Q: The target is a peroxidase from Bacillus, possibly just one domain of it: MQAANLQYVSAEPSGNIIANRNAVNEWEKFELIPTGELYTYALKTKSNGKYVLFEPNGRVVADRTSIGAWEKFILYNGGDNRIYVLQALSNGRYISANGDRELTATSYVAGSWERFVIVYF

The starting minibinder is: DFPGKLLEAKNKKELKKVIESDEAKKVFGKENKQVLKALDKINEDSVKYFGRTVYDDAEKKLQ

In silico complex, binder last:
């Protein structure tokens, strides 16, 4: 998953999720897990095997062992091939890599910082 | 025509009407209610992205 800054999104072993890598290794690999709800997924990290949590306050961290309501997001086609927009179900915000390159669920708009390129391996 | 109407909807109300159409029911079948359920979860500013997502899904089913 690559952010608008052209860096790959990395899940550090701590659970922090930051768009700061120029290549894909294990920390940059995520699994899209279908939830059984249409267009709705969870993310599982390869680095620590945890599900990504989207807190209603906008914090995004990979620390969950199961998929609850706060681990779910809607995956939208972003208009171009392999470009996607993610919207957290917990607070209805878009996932953004704006600011310090940390992923947050804080955006009210799907702008450039909310568009991610998903590369499949 | 039907898949194209998904891209033309300007708000959730218009998009809901397209998804509730007989054409959409034929394409999605049992999943049609699930598409409507997903629509209820989105914000109005996501209508264009949702419409495109459903359009791509419909195109795949017609292939």

A: All structures and binding changes discussed here are computed, and none has been checked by measurement.

Q: Should I expect histidine in place of the binder's Phe50 to leave binding intact, or change it?

A: Change it, for the worse, by prediction. Phe50 lies against the target's Tyr39 and Tyr76, whereas the histidine design finds no reliable pose. A more polar ring probably suits this aromatic patch poorly. The starting design remains the reference, the best so far.

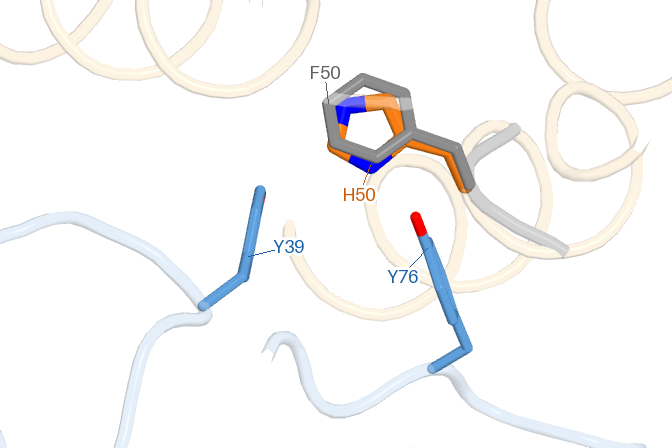
Histidine (orange) in place of Phe50 (gray), with the target's Tyr39 and Tyr76 (blue). The close-ups each come from a single predicted structure, whose polar contacts are dashed; some don't hold up in repeat predictions, and the text doesn't count them.

Q: Consider phenylalanine in place of Tyr49. Does it raise, lower, or preserve predicted binding?

A: Roughly preserves it. The ring still meets the target's Tyr76, Gly78, Val85 and Ala110. The hydrogen bond to Ala110's backbone goes with the hydroxyl, so it seems to contribute little. The reference stands.

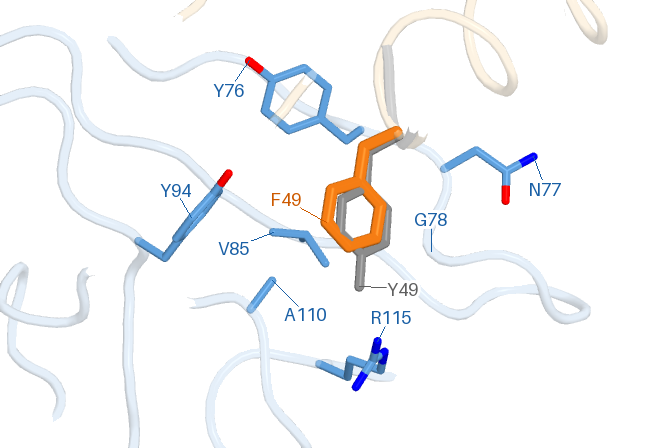
Phenylalanine in place of Tyr49, with target residues including Tyr76, Val85 and Ala110.

Q: Summarise the binding consequence of glutamate in place of Asp45 together with tyrosine in place of Val54.

A: Reduced predicted binding, so neither is kept. Asp45 only grazes the target's Tyr94 and Tyr108, while Val54 rests on its Tyr39. The new design cannot be placed with confidence. A bulky ring at 54 may crowd Tyr39, but either swap could be responsible.

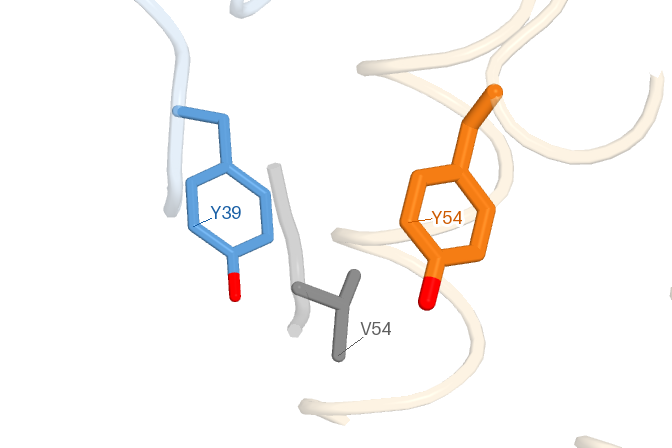
Tyrosine in place of Val54, laid onto the earlier design's pose, beside the target's Tyr39.

Q: Can glutamine in place of Tyr49, with tyrosine in place of Phe50, be regarded as beneficial?

A: No, the pair is predicted to be detrimental and is dropped. The original rings cover the target's Tyr39, Tyr76 and Val85, and the new design has no dependable pose. Both swaps add polarity, which plausibly weakens this hydrophobic contact.

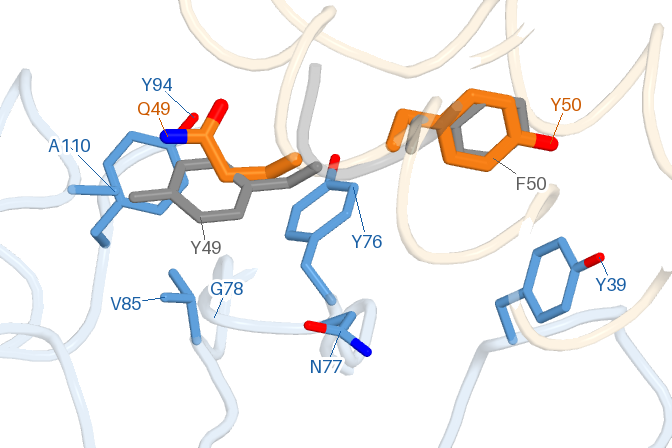
Glutamine in place of Tyr49 and tyrosine in place of Phe50, with target residues including Tyr39, Tyr76 and Val85.

Q: Should I expect leucine in place of Tyr49 to change binding?

A: Yes, for the better, in the model. Leucine keeps the target's Tyr76 and Val85, gives up Gly78 and Ala110, and picks up Tyr94. Its shape may nestle between the target's tyrosines better than a flat ring does. This design becomes the reference.

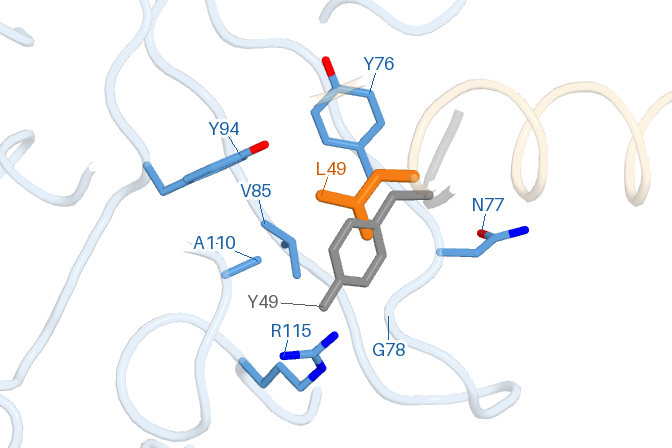
Leucine in place of Tyr49, with target residues including Tyr76, Val85 and Tyr94.

Q: Consider valine in place of Ala38 and lysine in place of Asp56. Do they raise, lower, or preserve binding?

A: They raise predicted binding, and both carry forward. Valine presses against the target's Leu38 and Tyr39, which alanine hardly reaches. Lysine trades a hydrogen bond to the target's Asn77 for packing there and a salt bridge with its Asp80. The binder's Arg52 also gains bonds to Asn77 and Asp80, and its Thr53 meets Tyr76. Fuller packing and complementary charge could each help, and their shares are unknown.

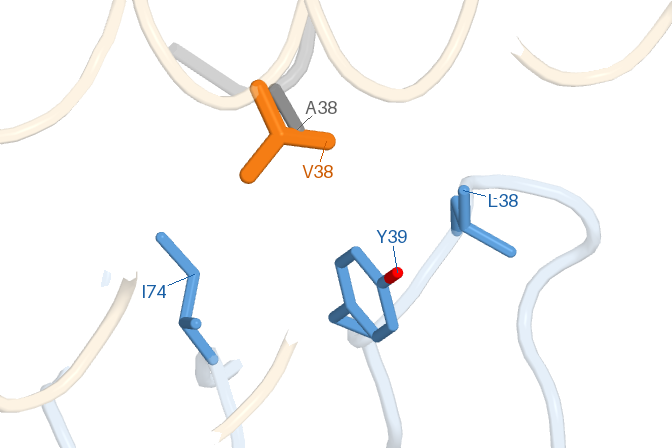
Valine in place of Ala38, with the target's Leu38, Tyr39 and Ile74.

Q: Summarise the binding consequence of tryptophan in place of Phe50.

A: Greatly reduced predicted binding, so the reference holds. Tryptophan still touches the target's Tyr39 and Tyr76, and the binder's Ile42 now reaches Tyr76. However, Ser46 loses its hydrogen bond to the target's Gln87, and both Arg52 and Lys56 loosen from its Asn77. The larger ring may nudge the whole helix out of position.

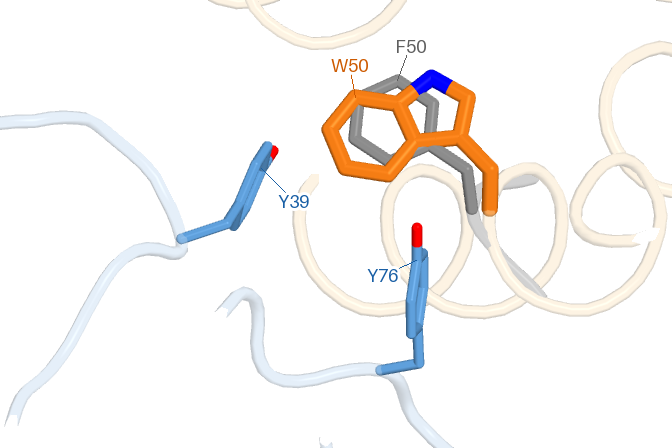
Tryptophan in place of Phe50, with the target's Tyr39 and Tyr76.

Q: Can phenylalanine in place of Gln34, with leucine in place of Val35, be regarded as beneficial?

A: No, the prediction is detrimental, and both are set aside. Each still touches the target's Leu38, and position 35 keeps its Tyr39 as well. But the binder's Val38 and Asp57 stop packing against Tyr39, suggesting that added bulk displaces neighbours without gaining new partners.

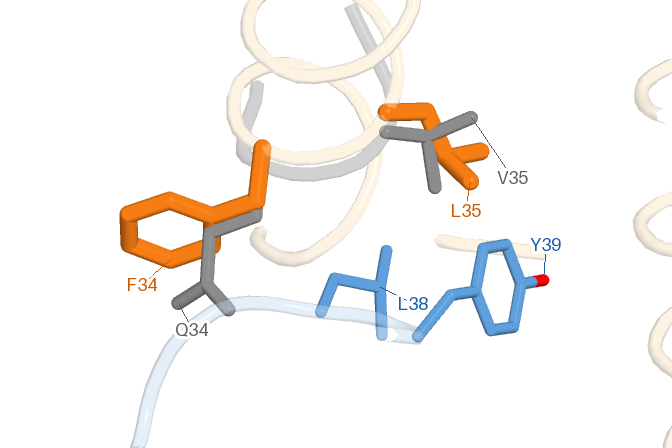
Phenylalanine in place of Gln34 and leucine in place of Val35, with the target's Leu38 and Tyr39.

Q: Should I expect tyrosine in place of Lys41, with glutamate in place of Asp57, to leave binding intact?

A: No, expect a large change for the worse, and neither is kept. Tyrosine reaches the target's Ile74 and Leu89, hydrogen bonding to the latter's backbone, but forfeits the salt bridge with Glu37. Glutamate merely brushes the target's Tyr39, where aspartate packs and hydrogen bonds. The binder's Val38, Ser46 and Arg52 also lose contacts. The new interactions apparently cannot repay these losses.

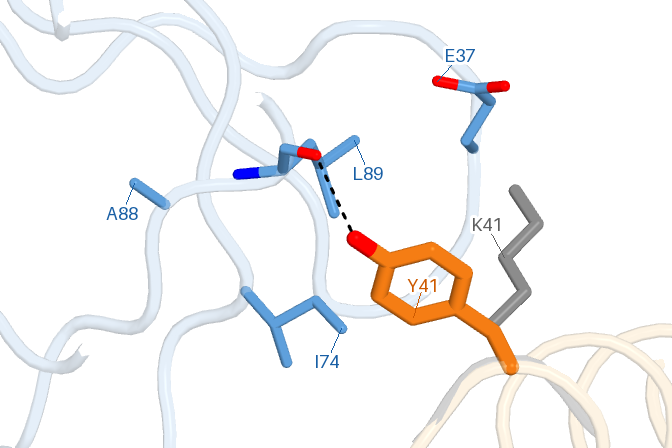
Tyrosine in place of Lys41, with the target's Glu37, Ile74, Ala88 and Leu89.

Q: Consider aspartate in place of Asn43 and isoleucine in place of Phe50. Do they raise, lower, or preserve predicted binding?

A: They roughly preserve it, and the reference stays. Position 43 loses its faint touch on the target's Gln87 and Gly92, and the binder's Ser46 slips off Tyr76. Isoleucine still sits against the target's Tyr39 and Tyr76, so position 50 seems to need a moderately sized nonpolar group, not necessarily a ring.

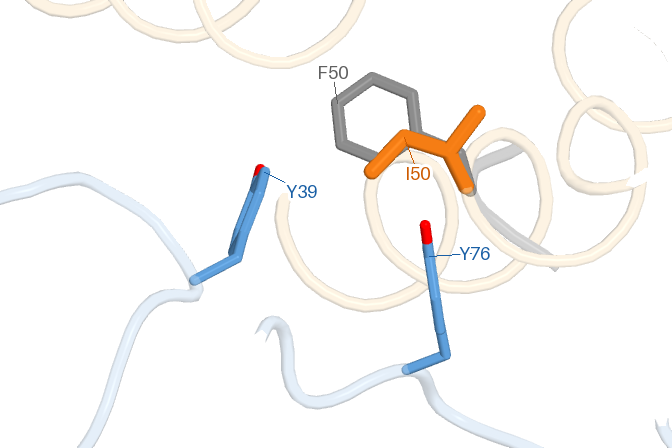
Isoleucine in place of Phe50, with the target's Tyr39 and Tyr76.

Q: Summarise the binding consequence of valine in place of Phe28 plus phenylalanine in place of Leu49.

A: Sharply reduced predicted binding, so both are discarded. Position 28 loses a marginal contact with the target's Tyr39, and position 49 exchanges its Tyr94 for Gly78 and Ala110. The binder's Asn43 and Asp45 gain contacts, but Val38, Arg52 and Thr53 lose some, including Arg52's salt bridge. The earlier designs favour leucine over a ring at 49, and shrinking Phe28 might also unsettle the binder's fold.

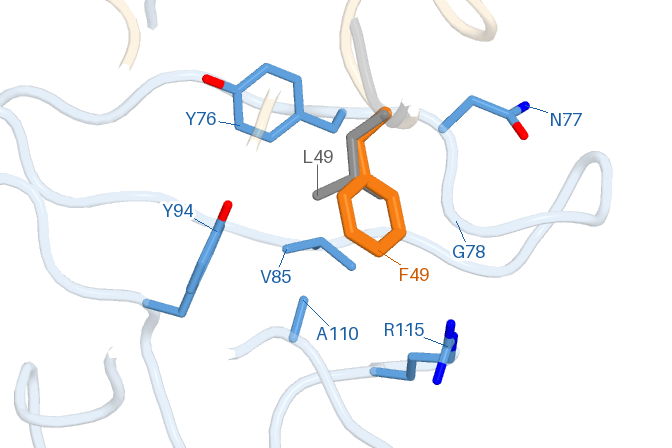
Phenylalanine in place of Leu49, with target residues including Tyr76, Tyr94 and Ala110.

Q: Can serine in place of Asp1, with proline in place of Asn43, be regarded as beneficial?

A: Yes, the pair is predicted to be beneficial and enters the reference. Position 1 has no lasting target contact either way. Proline settles against the target's Gln87, which asparagine only skims, although the binder's Ser46 leaves Tyr76. Proline may stiffen the loop, but its effect cannot be separated from serine's.

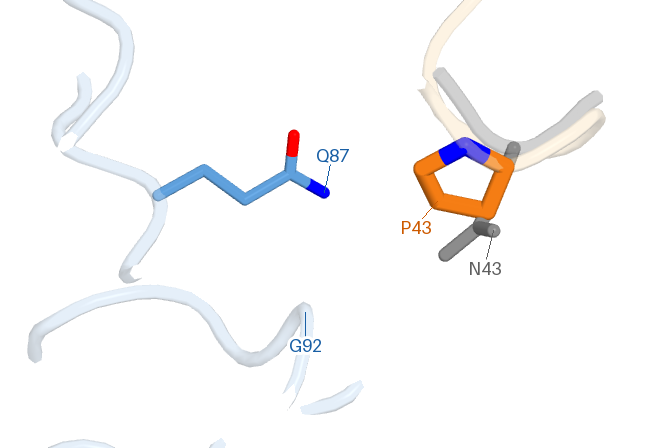
Proline in place of Asn43, with the target's Gln87 and Gly92.

Q: Should I expect alanine in place of Arg52 to change binding?

A: Yes, the modelled change is for the worse, so arginine stays. It lies along the target's Asn77 and Gly79, hydrogen bonds to Asn77 and pairs with Asp80, whereas alanine scarcely reaches Asn77. The binder's Lys56 loses its own salt bridge too, though Glu31 gains the target's Leu38. Arginine's reach and charge appear to anchor this region.

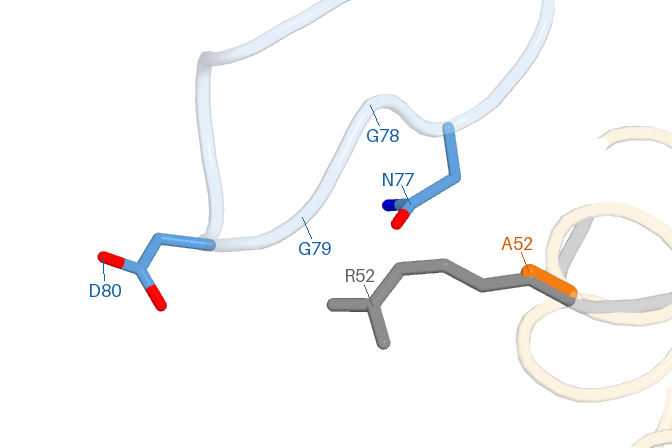
Alanine in place of Arg52, with the target's Asn77, Gly78, Gly79 and Asp80.

Q: Consider isoleucine in place of Val35 and serine in place of Thr53. Do they raise, lower, or preserve binding?

A: They lower predicted binding and are not kept. Isoleucine's contact with the target's Leu38 is fainter than valine's, though the binder's Glu31 now meets that residue. Serine retains the target's Tyr39 and the hydrogen bond to Asn77's backbone but loses Tyr76, presumably for want of threonine's methyl group. Either loss could matter.

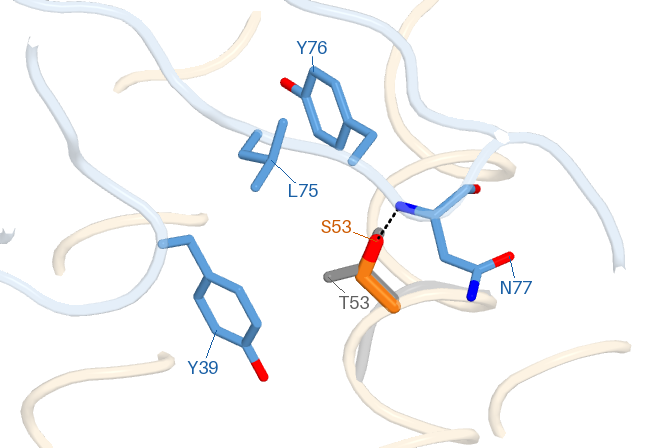
Serine in place of Thr53, with the target's Tyr39, Leu75, Tyr76 and Asn77.

Q: Summarise the binding consequence of isoleucine in place of Leu49 with leucine in place of Asp57.

A: Reduced binding is predicted, leaving the reference unchanged. Isoleucine holds the target's Tyr76 and Val85 but misses Tyr94, perhaps because it branches nearer the backbone. Leucine at 57 cannot hydrogen bond to the target's Tyr39 and hardly meets it. The binder's Val54 and Arg52 also lose packing. Neither swap can be singled out.

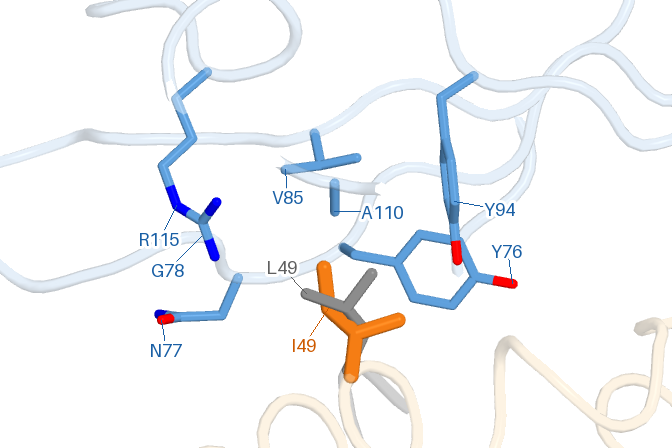
Isoleucine in place of Leu49, with target residues including Tyr76, Val85 and Tyr94.

Q: Can aspartate in place of Glu31, with proline in place of Ser46, be regarded as beneficial?

A: No, they are computed to be detrimental, and both are dropped. Position 31 stays at the fringe of the target's Leu38. Proline rests on the target's Tyr76 but lacks serine's hydrogen bonds to Gln87 and Tyr94. The binder's Asp45 bonds to Tyr94 instead, Val35 shifts from Leu38 to Tyr39, and Lys56 releases Asn77 and Asp80. The missing hydroxyl or a distorted helix could be to blame.

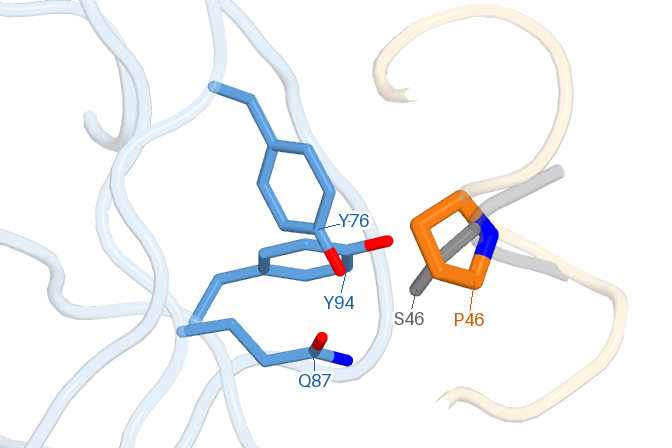
Proline in place of Ser46, with the target's Tyr76, Gln87 and Tyr94.

Q: Which design is best overall?

A: The one carrying Ser1, Val38, Pro43, Leu49 and Lys56, which has a confidently modelled interface and is predicted to bind far better than the start: SFPGKLLEAKNKKELKKVIESDEAKKVFGKENKQVLKVLDKIPEDSVKLFGRTVYKDAEKKLQ

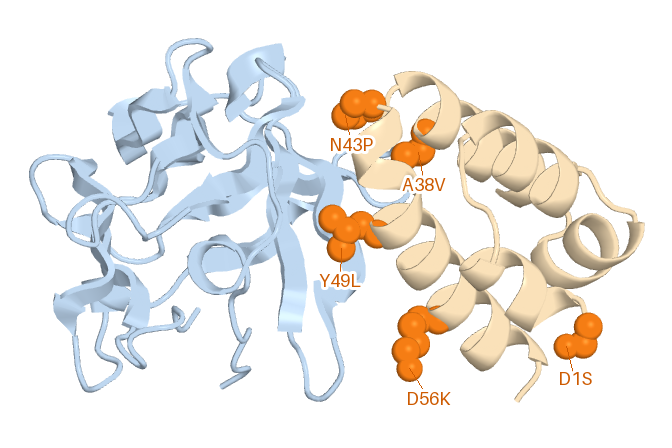
The final complex, with the target pale blue, the binder pale orange and the changed side chains as orange spheres.

Q: What does this target want from a binder?

A: The predictions favour well-fitted nonpolar side chains on the target's Tyr39, Tyr76, Val85 and Tyr94. On the binder, that means leucine at 49 and phenylalanine, or perhaps isoleucine, at 50, supported by Thr53 and Val54. Valines at 35 and 38 cover the target's Leu38, and Pro43 rests on its Gln87.

Around that core, they favour matched polar partners: the binder's Arg52 and Lys56 for the target's Asn77 and Asp80, Lys41 for Glu37, Ser46 for Gln87 and Tyr94, and Asp57 for Tyr39.

They argue against histidine or tryptophan at 50 and against shortening Arg52. Less certainly, because those swaps come in pairs, they discourage extra bulk at 34, 35 and 54, glutamine or isoleucine at 49, and giving up the polar bonds at 41, 46 and 57.